The target is a coiled-coil domain-containing protein from Planctomycetota; the sequence shown may be one domain of it. The binder is a nanobody of 117 residues. Everything here, structures and changes in binding alike, is predicted by computation, and nothing has been measured. Numbering runs sequentially along each chain as shown, not by an antibody scheme.

Target sequence: MSTRKSELLAALIHDLKQERDELKLKVHLGKMELQQEWQALEDKLDTLNRRYDPLKDAVEETAEDVWDSLKLVGGEISEGFERIRKSL

Starting nanobody sequence: EVQLVESGGGLVQPGGSLRLSCVGSGRDFNDYSLGWYRQAPGQEPEFLARILGSGSTSYADSVKGRFTISRDLAKSTVYLQMDYLKPEDTAVYYCNAFHRKPLEMAWGQGTQVTVSS

Folding the sequences together gives this model.
């Protein structure tokens, strides 16, 4: 059964928020360069969440390419967290 | 694609405990985030707990200290241990699996939990 793009984005954002919280504790003990990279990713996630939040109440009125654009940003954040995790 | 089947629901008295199981098939759970949600009649679904592929856990405030999510990757199974159950915990409980690459999400069919004296 196909899952709506909006539902997949919501799941991705919630998943990334939990990883953010996990990594925050680990990165706090790490090098300055890692902390700076993590902060940039946290800011991107906050921005993604702010863009997503109003759309969850307007799914039918939101063009599919908006969902695709936001999922690309989520993917970039996910890859960034992966790099941070590998550097710990 | 992954398929999920919940079990372990039932009738329990207030203050009792239950352990829910969710078995996955089709793919292993190694890269999945696994979660539990519930829905009572006439209410919106409620997030309860999630465990990431890393093993990191998170809980809704409403169940912190009473519910514990865990997994056994060798058995492709995620668990929800529910302690100190209250009548308010009565709902259908669903497990969820989410994968980032490719983006994919699956739900189980649910298992009924009823807390009543």
């Amino acid at each position: 059964m196909s899952t709506r793009k909006s539902e997949l984005l919501a799941a991705l954002i919630h998943d990334l928020k939990q990883e953010r919280d996990e990594l925050k504790l680990k990165v706090h003990l790490g090098k300055m360069e890692l902390q700076q990279e993590w902060q940039a990713l946290e800011d991107k996630l906050d921005t993604l969440n702010r863009r997503y939040d109003p759309l969850k109440d307007a799914v039918e009125e939101t063009a599919e390419d908006v969902w695709d654009s936001l999922k690309l940003v989520g993917g970039e954040i996910s890859e960034g967290f992966e790099r941070i995790r590998k550097s710990l | 694609e992954v398929q999920l089947v919940e079990s372990g629901g039932g009738l329990v008295q207030p203050g009792g405990s239950l352990r829910l199981s969710c078995v996955g098939s089709g793919r292993d759970f190694n890269d999945y985030s696994l979660g539990w949600y519930r829905q009572a009649p006439g209410q919106e679904p409620e997030f309860l707990a999630r465990i990431l592929g890393s093993g990191s856990t998170s809980y809704a405030d409403s169940v912190k200290g009473r519910f514990t999510i865990s997994r056994d990757l060798a058995k492709s199974t995620v668990y929800l241990q529910m302690d100190y159950l209250k009548p308010e915990d009565t709902a259908v409980y669903y497990c969820n699996a989410f994968h980032r690459k490719p983006l994919e999400m699956a739900w189980g069919q649910g298992t009924q939990v009823t807390v009543s004296s």

In the starting model, the nanobody meets a helical surface of the target through all three CDRs. CDR1 contributes Ser33, which hydrogen-bonds to the target's Asp15. In CDR2, Arg50 contacts the target's His14 and Gln18, Leu52 lies against Gln18 and Glu19, Ser54 hydrogen-bonds to Glu22, and Ser56 and Ser58 sit near Gln18. CDR3 supplies the greasy part: Phe98 rests on the target's Ala11, Leu12 and Asp15, Leu103 on Leu8, Leu12 and Lys71, and Met105 on Glu7. Among them, Arg100 forms salt bridges with the target's Asp15 and Glu19 and a hydrogen bond to Ser78. The site is therefore mixed: a few apolar side chains surrounded by many acidic ones.

Each candidate below changes the parent sequence, meaning the most favorable design so far by computed binding.

## R50K/S54Y

Two CDR2 residues change: Arg50 becomes Lys and Ser54 becomes Tyr. Predicted binding is stronger, and both replacements enter the parent sequence. Arg50 had contacted the target's His14 and Gln18; Lys50 keeps to His14 and gains a salt bridge with Asp15. Ser54 had only a hydrogen bond to Glu22, which Tyr54 retains while also touching Glu19, Glu22 and Arg85. The larger aromatic surface at 54 probably helps, though the pair was tested together.

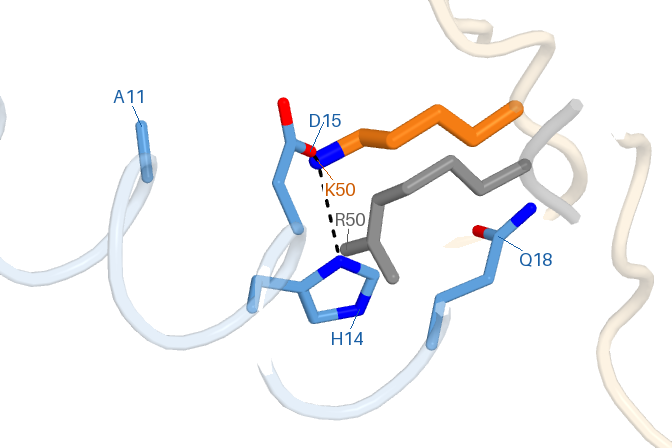
The R50K replacement in close-up, with the old side chain gray, the new one orange and the target's Ala11, His14, Asp15 and Gln18 blue. Here and below, any dashes link polar atoms that lie close in one sampled model; the text counts only contacts that most of the models share.

## Y54F/F98Y

Here Tyr54 in CDR2 loses its hydroxyl to become Phe, while Phe98 in CDR3 gains one to become Tyr. The calculation strongly disfavors the pair. In the parent sequence, Tyr54 hydrogen-bonds to the target's Glu22, and Phe98 lies on Ala11, Leu12 and Asp15. The variant's placement is too uncertain to show which contacts survive. One plausible inference is that a polar hydroxyl suits the apolar neighborhood of Phe98 poorly.

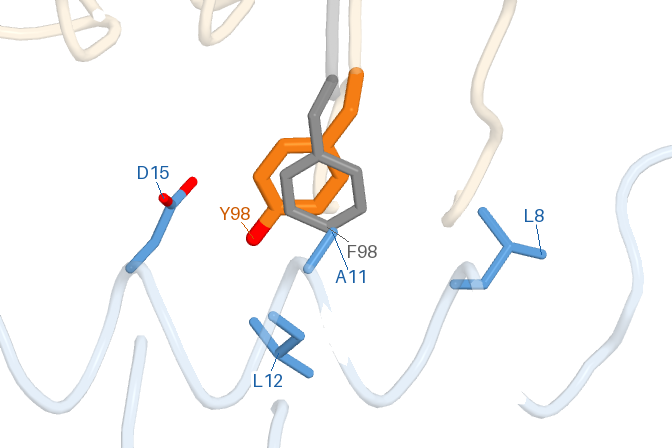
The F98Y replacement in close-up, beside the target's Leu8, Ala11, Leu12 and Asp15.

## S56T/F98Y

Ser56 in CDR2 becomes Thr, and Phe98 again becomes Tyr. Computed binding goes down sharply. Ser56 had served the target twice over, with a backbone hydrogen bond to Gln18 and side-chain hydrogen bonds to Gln18 and Glu22. No trustworthy arrangement emerges for the variant, so its contacts cannot apportion the loss between the added methyl at 56 and the added hydroxyl at 98.

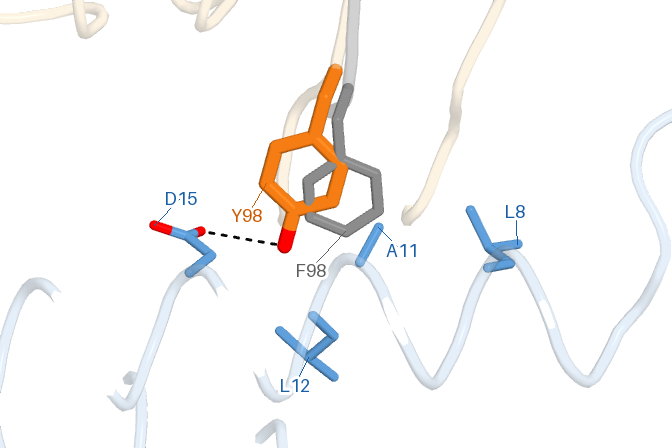
The F98Y replacement in close-up, with the target's Leu8, Ala11, Leu12 and Asp15.

## Y54D/S56T

This candidate places Asp at 54 and Thr at 56, both in CDR2. It is predicted to bind much worse than the parent sequence. Tyr54's contacts with the target's Glu19, Glu22 and Arg85 vanish, as do the hydrogen bonds from residue 56 to Gln18 and Glu22; neither new side chain holds a lasting contact. Ser33 also loses its hydrogen bond to Asp15. A negative charge near Glu19 and Glu22 is a likely source of repulsion, although Thr56 may share the blame.

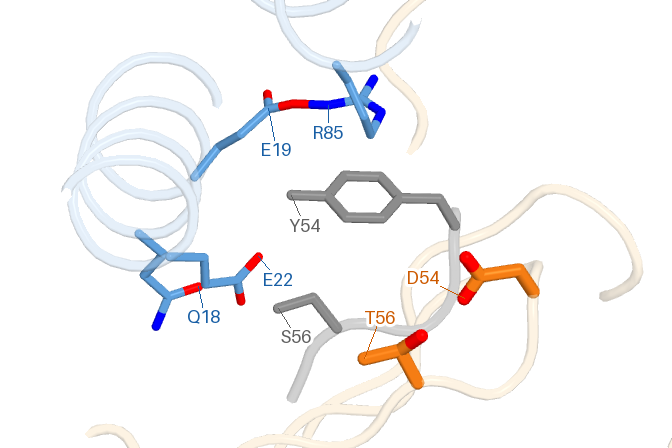
The Y54D and S56T replacements in close-up, with the target's Gln18, Glu19, Glu22 and Arg85.

## K50T/F98I

Lys50 in CDR2 becomes Thr, and Phe98 in CDR3 becomes Ile. The modelled interaction gets much weaker. Thr50 makes only marginal contact where Lys50 had a salt bridge with the target's Asp15 and a hydrogen bond to His14. Ile98 still touches Ala11 but no longer Leu12 or Asp15. Small new contacts from Leu103 and Met105 do not compensate. The missing positive charge and the missing aromatic ring are both reasonable suspects.

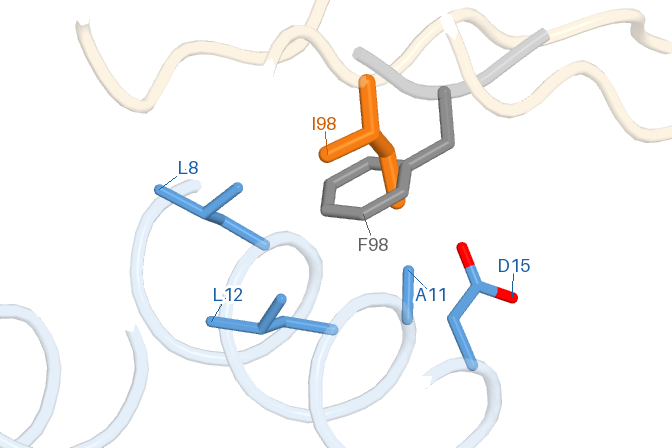
The F98I replacement in close-up, with the target's Leu8, Ala11, Leu12 and Asp15.

## S56Y/M105N

Ser56 in CDR2 becomes Tyr, and Met105 in CDR3 becomes Asn. Predicted binding is far weaker. In the parent sequence, Ser56 hydrogen-bonds to the target's Gln18 and Glu22, while Met105 lies against Glu7 and makes a backbone hydrogen bond to Thr3. The model gives no dependable position for either new residue. Tyr is much bulkier than Ser, which may crowd the site at 56, but the contacts cannot confirm this.

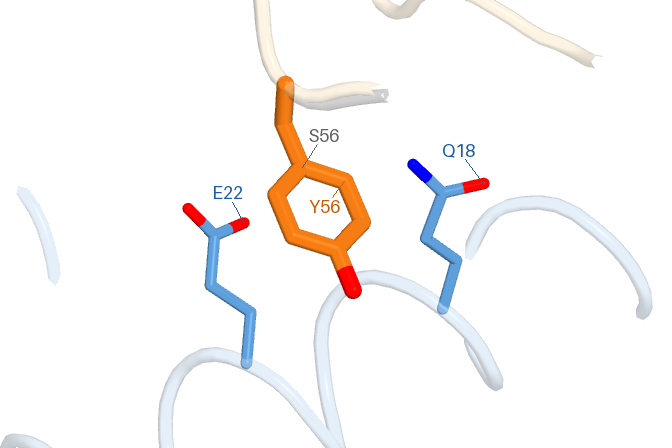
The S56Y replacement laid onto the earlier design's pose, with the target's Gln18 and Glu22.

## K50T/Y54D

Both changes fall in CDR2, with Thr at 50 and Asp at 54. The pair is strongly disfavored by the calculation. Lys50 had paired with the target's Asp15, and Tyr54 had covered Glu19, Glu22 and Arg85. Together the replacements remove a positive charge and add a negative one opposite a largely acidic surface, a shift that probably costs attraction. The variant's own contacts are too poorly defined to test that idea.

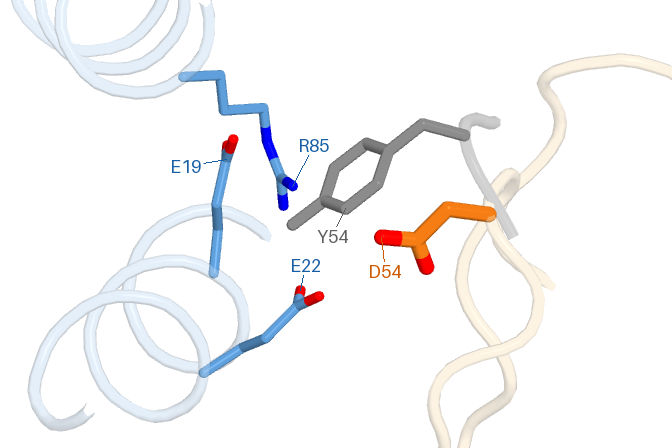
The Y54D replacement in close-up, with the target's Glu19, Glu22 and Arg85.

## Y54K/T57Q

Tyr54 becomes Lys and its CDR2 neighbor Thr57 becomes Gln. Predicted binding is weaker, though the drop is less severe than for most of the unfavorable candidates so far. Lys54 loses Tyr54's contacts with the target's Glu19 and Glu22 and only grazes Arg85. Residue 57 hardly meets Gln18 before or after. Lys carries the right charge for the two glutamates, but it has no aromatic face and sits near the like-charged Arg85, which may be why it falls short.

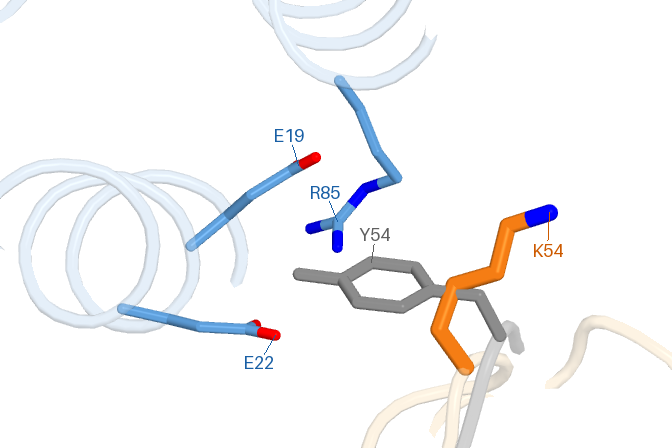
The Y54K replacement in close-up, with the target's Glu19, Glu22 and Arg85.

## Y54W/L103M

Tyr54 in CDR2 becomes Trp, and Leu103 in CDR3 becomes Met. Computed binding goes up, and both replacements join the parent sequence. Trp54 reproduces Tyr54's contacts: it rests on the target's Glu19, Glu22 and Arg85 and hydrogen-bonds to Glu22. Met103 keeps the contact with Lys71 and adds one with Leu8. Trp's larger aromatic surface and Met103's extra apolar contact could each contribute; the pair does not separate them.

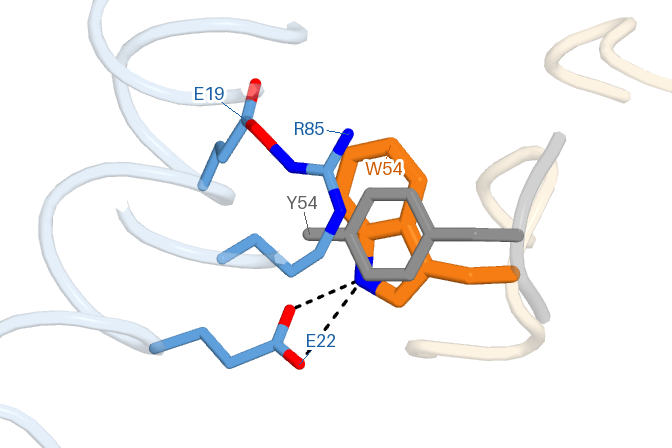
The Y54W replacement in close-up, with the target's Glu19, Glu22 and Arg85.

## F98R/R100F

In CDR3, Phe98 becomes Arg and Arg100 becomes Phe, which in effect swaps the two side chains. The candidate is predicted to bind much worse. Phe98 had covered the target's Ala11, Leu12 and Asp15, while Arg100 had bridged Asp15 and Glu19. The exchange likely sets a charge among apolar residues and leaves the acidic pair without its partner. The new arrangement itself is not reliably resolved.

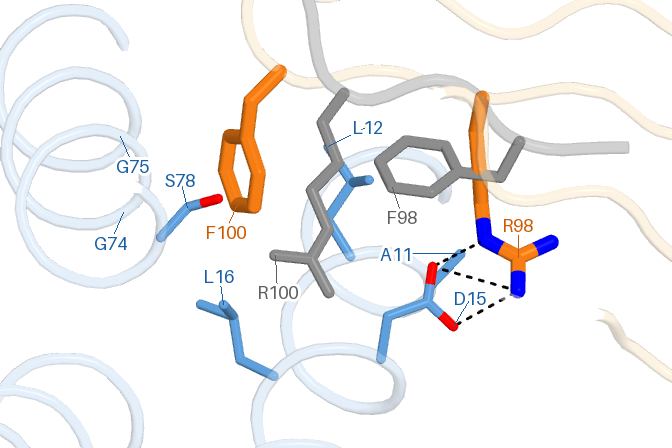
The F98R and R100F replacements in close-up, with the target's Ala11, Leu12, Asp15, Leu16, Gly74, Gly75 and Ser78.

## R100G/E104D

Arg100 becomes Gly and Glu104 becomes Asp, both in CDR3. The modelled interaction is far weaker. Gly has no side chain with which to replace Arg100's salt bridges to the target's Asp15 and Glu19 or its hydrogen bond to Ser78. Glu104 had little contact to lose, only a faint one with Leu8. Losing the arginine is thus the likelier cause, although the variant's pose is uncertain.

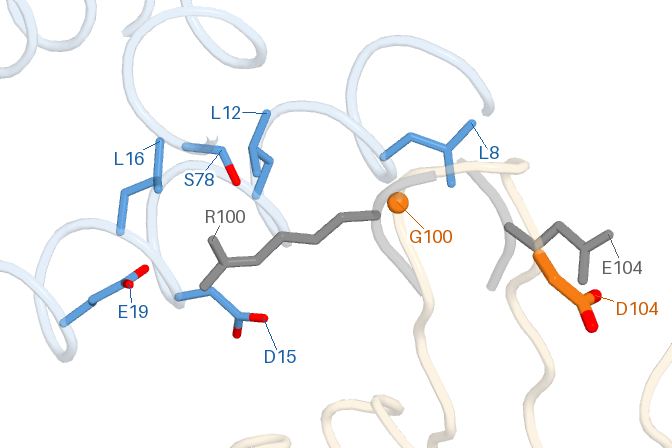
The R100G and E104D replacements laid onto the earlier design's pose, with the target's Leu8, Leu12, Asp15, Leu16, Glu19 and Ser78.

## L52N/F98L

Leu52 in CDR2 becomes Asn, and Phe98 in CDR3 becomes Leu. Predicted binding falls steeply. Leu98 touches the same target residues as Phe98 did: Ala11, Leu12 and Asp15. Asn52 trades contact with Asp15 and Gln18 for a hydrogen bond to Glu22, and the salt bridge between the binder's Lys101 and the target's Glu79 disappears. Swapping an apolar side chain for a polar one at 52 may hurt, but the lost ring at 98 cannot be excluded.

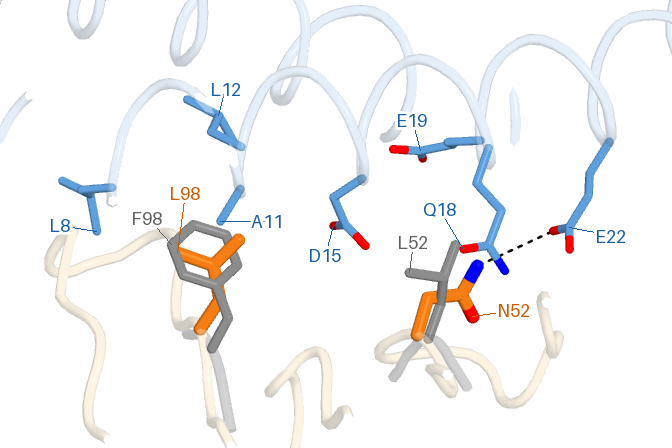
The L52N and F98L replacements in close-up, with the target's Leu8, Ala11, Leu12, Asp15, Gln18, Glu19 and Glu22.

## K50R/M103L

Lys50 returns to Arg and Met103 returns to Leu. Computed binding is essentially unchanged, and the parent sequence stays as it was. Arg50 keeps the salt bridge with the target's Asp15 but exchanges His14 for Gln18. Leu103 keeps Lys71 and exchanges Leu8 for Leu12. Each replacement preserves the character of the side chain, positive at 50 and apolar at 103, which probably explains the small effect.

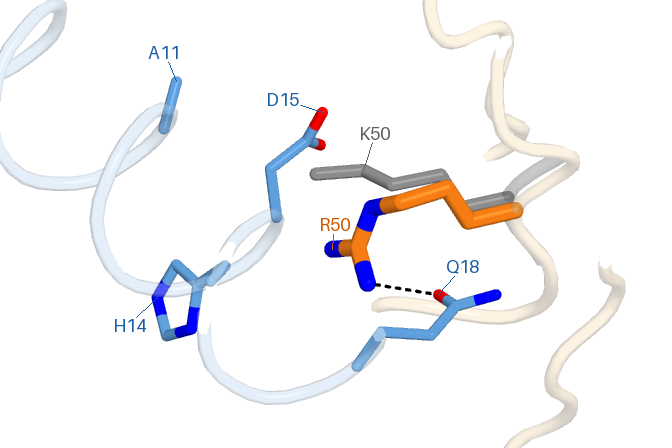
The K50R replacement in close-up, with the target's Ala11, His14, Asp15 and Gln18.

## M103L/M105E

Two CDR3 methionines change, Met103 to Leu and Met105 to Glu. The calculation disfavors the candidate heavily. Met103 had touched the target's Leu8 and Lys71, and Met105 had lain against Glu7. Putting Glu at 105 brings a negative charge toward that same Glu7, so repulsion is a sensible inference. No confident structure of the variant is available to check it.

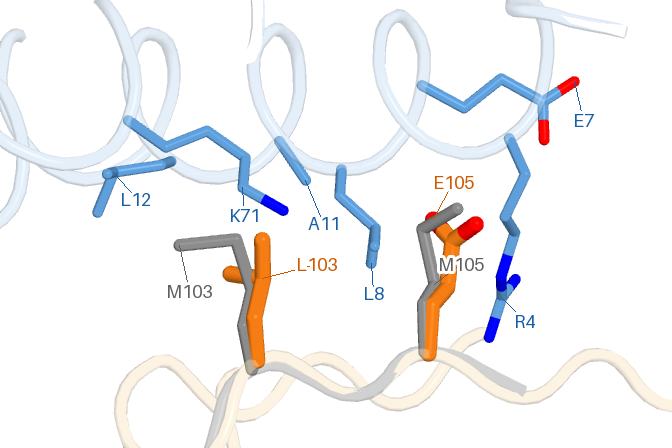
The M103L and M105E replacements laid onto the earlier design's pose, with the target's Arg4, Glu7, Leu8, Ala11, Leu12 and Lys71.

## S56D/T57I

In CDR2, Ser56 becomes Asp and Thr57 becomes Ile. The candidate is predicted to bind worse, by a plain rather than a drastic margin. Ser56 had hydrogen-bonded to the target's Gln18 through its backbone and to Glu22; Asp56 instead presses its negative charge close to Glu22. Residue 57 remains at the fringe, near Gln18, in both versions. Repulsion between like charges is the probable reason.

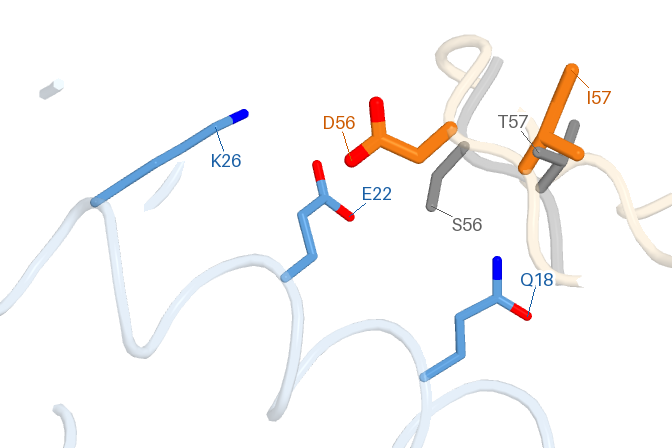
The S56D and T57I replacements in close-up, with the target's Gln18, Glu22 and Lys26.

## S56K/F98M

Ser56 becomes Lys in CDR2, and Phe98 becomes Met in CDR3. Predicted binding is much weaker. Lys56 lies against the target's Glu22 but makes none of the hydrogen bonds of Ser56. Met98 retains Ala11, Leu12 and Asp15 and even adds Leu8, while Arg100 loses its salt bridge with Asp15. That lost charge pairing may matter, yet the contacts do not fully account for so large a drop.

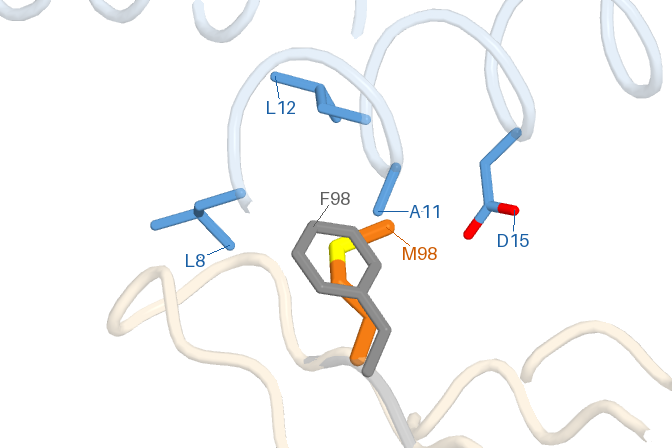
The F98M replacement in close-up, with the target's Leu8, Ala11, Leu12 and Asp15.

## L52V/R100Y

Leu52 in CDR2 shortens to Val, and Arg100 in CDR3 becomes Tyr. Computed binding goes down by a large amount. Leu52 had rested on the target's Asp15 and Gln18, and Arg100 had bridged Asp15 and Glu19. Tyr cannot supply the positive charge those acids had faced, which is the likelier problem. The variant's placement is unclear, so a contribution from Val52 remains open.

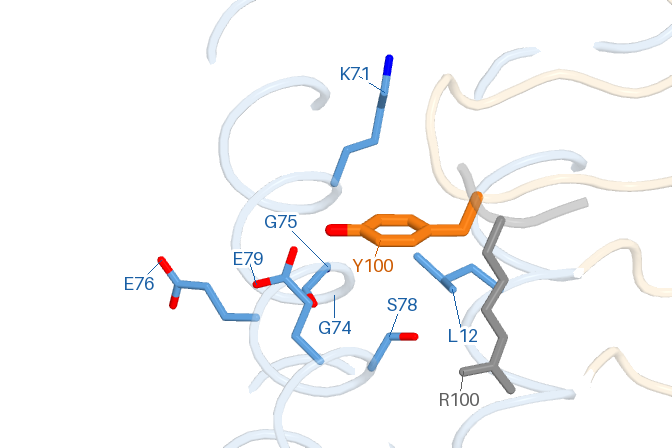
The R100Y replacement in close-up, with the target's Leu12, Lys71, Gly74, Gly75, Glu76, Ser78 and Glu79.

## S33A/K50R

Ser33 in CDR1 becomes Ala, and Lys50 in CDR2 becomes Arg. The modelled interaction gets much weaker. Ala33 lacks the hydroxyl and loses the hydrogen bond to the target's Asp15. Arg50 contacts His14 and Gln18 but this time forms no salt bridge with Asp15. Since K50R was tolerated alongside M103L, suspicion falls on the loss at 33, though the two changes may act together.

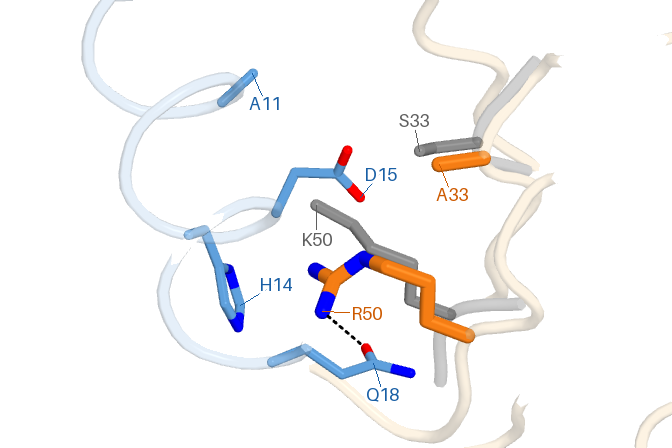
The S33A and K50R replacements in close-up, with the target's Ala11, His14, Asp15 and Gln18.

## S33G/M103H

Ser33 in CDR1 becomes Gly, and Met103 in CDR3 becomes His. The pair is predicted to bind far worse. Gly, like Ala, cannot offer the hydroxyl that had hydrogen-bonded to the target's Asp15. His103 replaces an apolar side chain that had touched Leu8 and Lys71 with a more polar one. Either change could weaken the interface, and the unsettled model does not say which dominates.

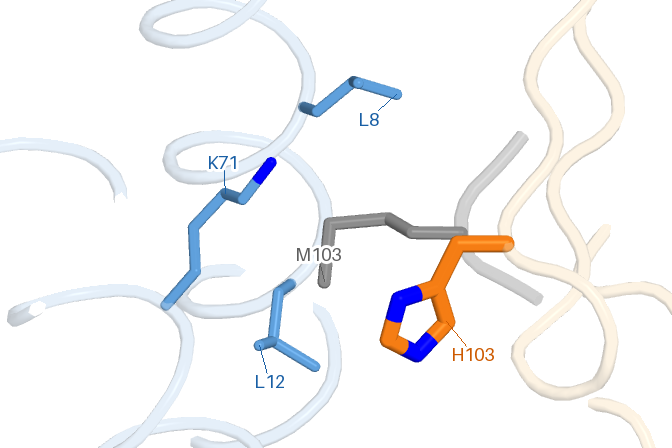
The M103H replacement laid onto the earlier design's pose, with the target's Leu8, Leu12 and Lys71.

## The resulting design

The most favorable sequence by computed binding is the parent sequence set by Y54W/L103M. It differs from the starting nanobody by R50K, S54W and L103M, and its predicted binding is much stronger than the starting design's. Confidence in the modelled interface is moderate.

Final nanobody sequence: EVQLVESGGGLVQPGGSLRLSCVGSGRDFNDYSLGWYRQAPGQEPEFLAKILGWGSTSYADSVKGRFTISRDLAKSTVYLQMDYLKPEDTAVYYCNAFHRKPMEMAWGQGTQVTVSS

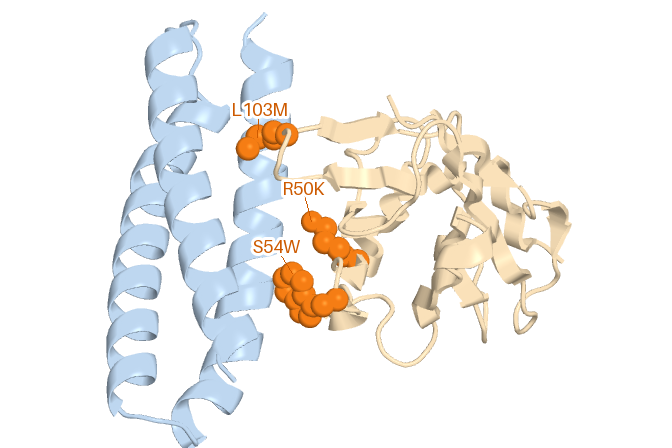
The whole final complex, with the target pale blue, the binder pale orange and the side chains that differ from the start shown as orange spheres.

## What this target wants from a binder

The predictions favor a binder that sets a small apolar core among well-placed positive charges. Phe98 anchors the core on the target's Ala11 and Leu12. Tyr, Ile, Leu, Met and Arg all accompany large predicted losses there, always beside a second change, and Leu and Met do so despite keeping Phe98's contacts. An apolar side chain also suits 103, where Leu and Met both serve, and seems preferable at 52 and 105, where every substitute tried came in a poor pair.

Positive charge belongs at 50 and 100, facing the target's Asp15 and, from 100, Glu19. Lys and Arg both work at 50, while Thr appears only in unfavorable pairs. At 100, Phe, Gly and Tyr all coincide with steep losses. Position 54 favors a broad aromatic side chain that can also hydrogen-bond to Glu22: Tyr and Trp appear in the improved designs, Lys does less well, and Asp does badly. Phe54 was tried only beside F98Y, so its own effect is unknown.

Small serines are the safer choice at 33 and 56. Ala and Gly at 33 give up a hydrogen bond to Asp15; at 56, Thr, Tyr, Asp and Lys all accompany weaker predicted binding, for reasons the contacts only partly reveal. Above all, the predictions advise against new negative charge near Glu7, Glu19 and Glu22. Because the replacements were tested in pairs, these preferences are best read as guides for single-change tests, not as settled rules.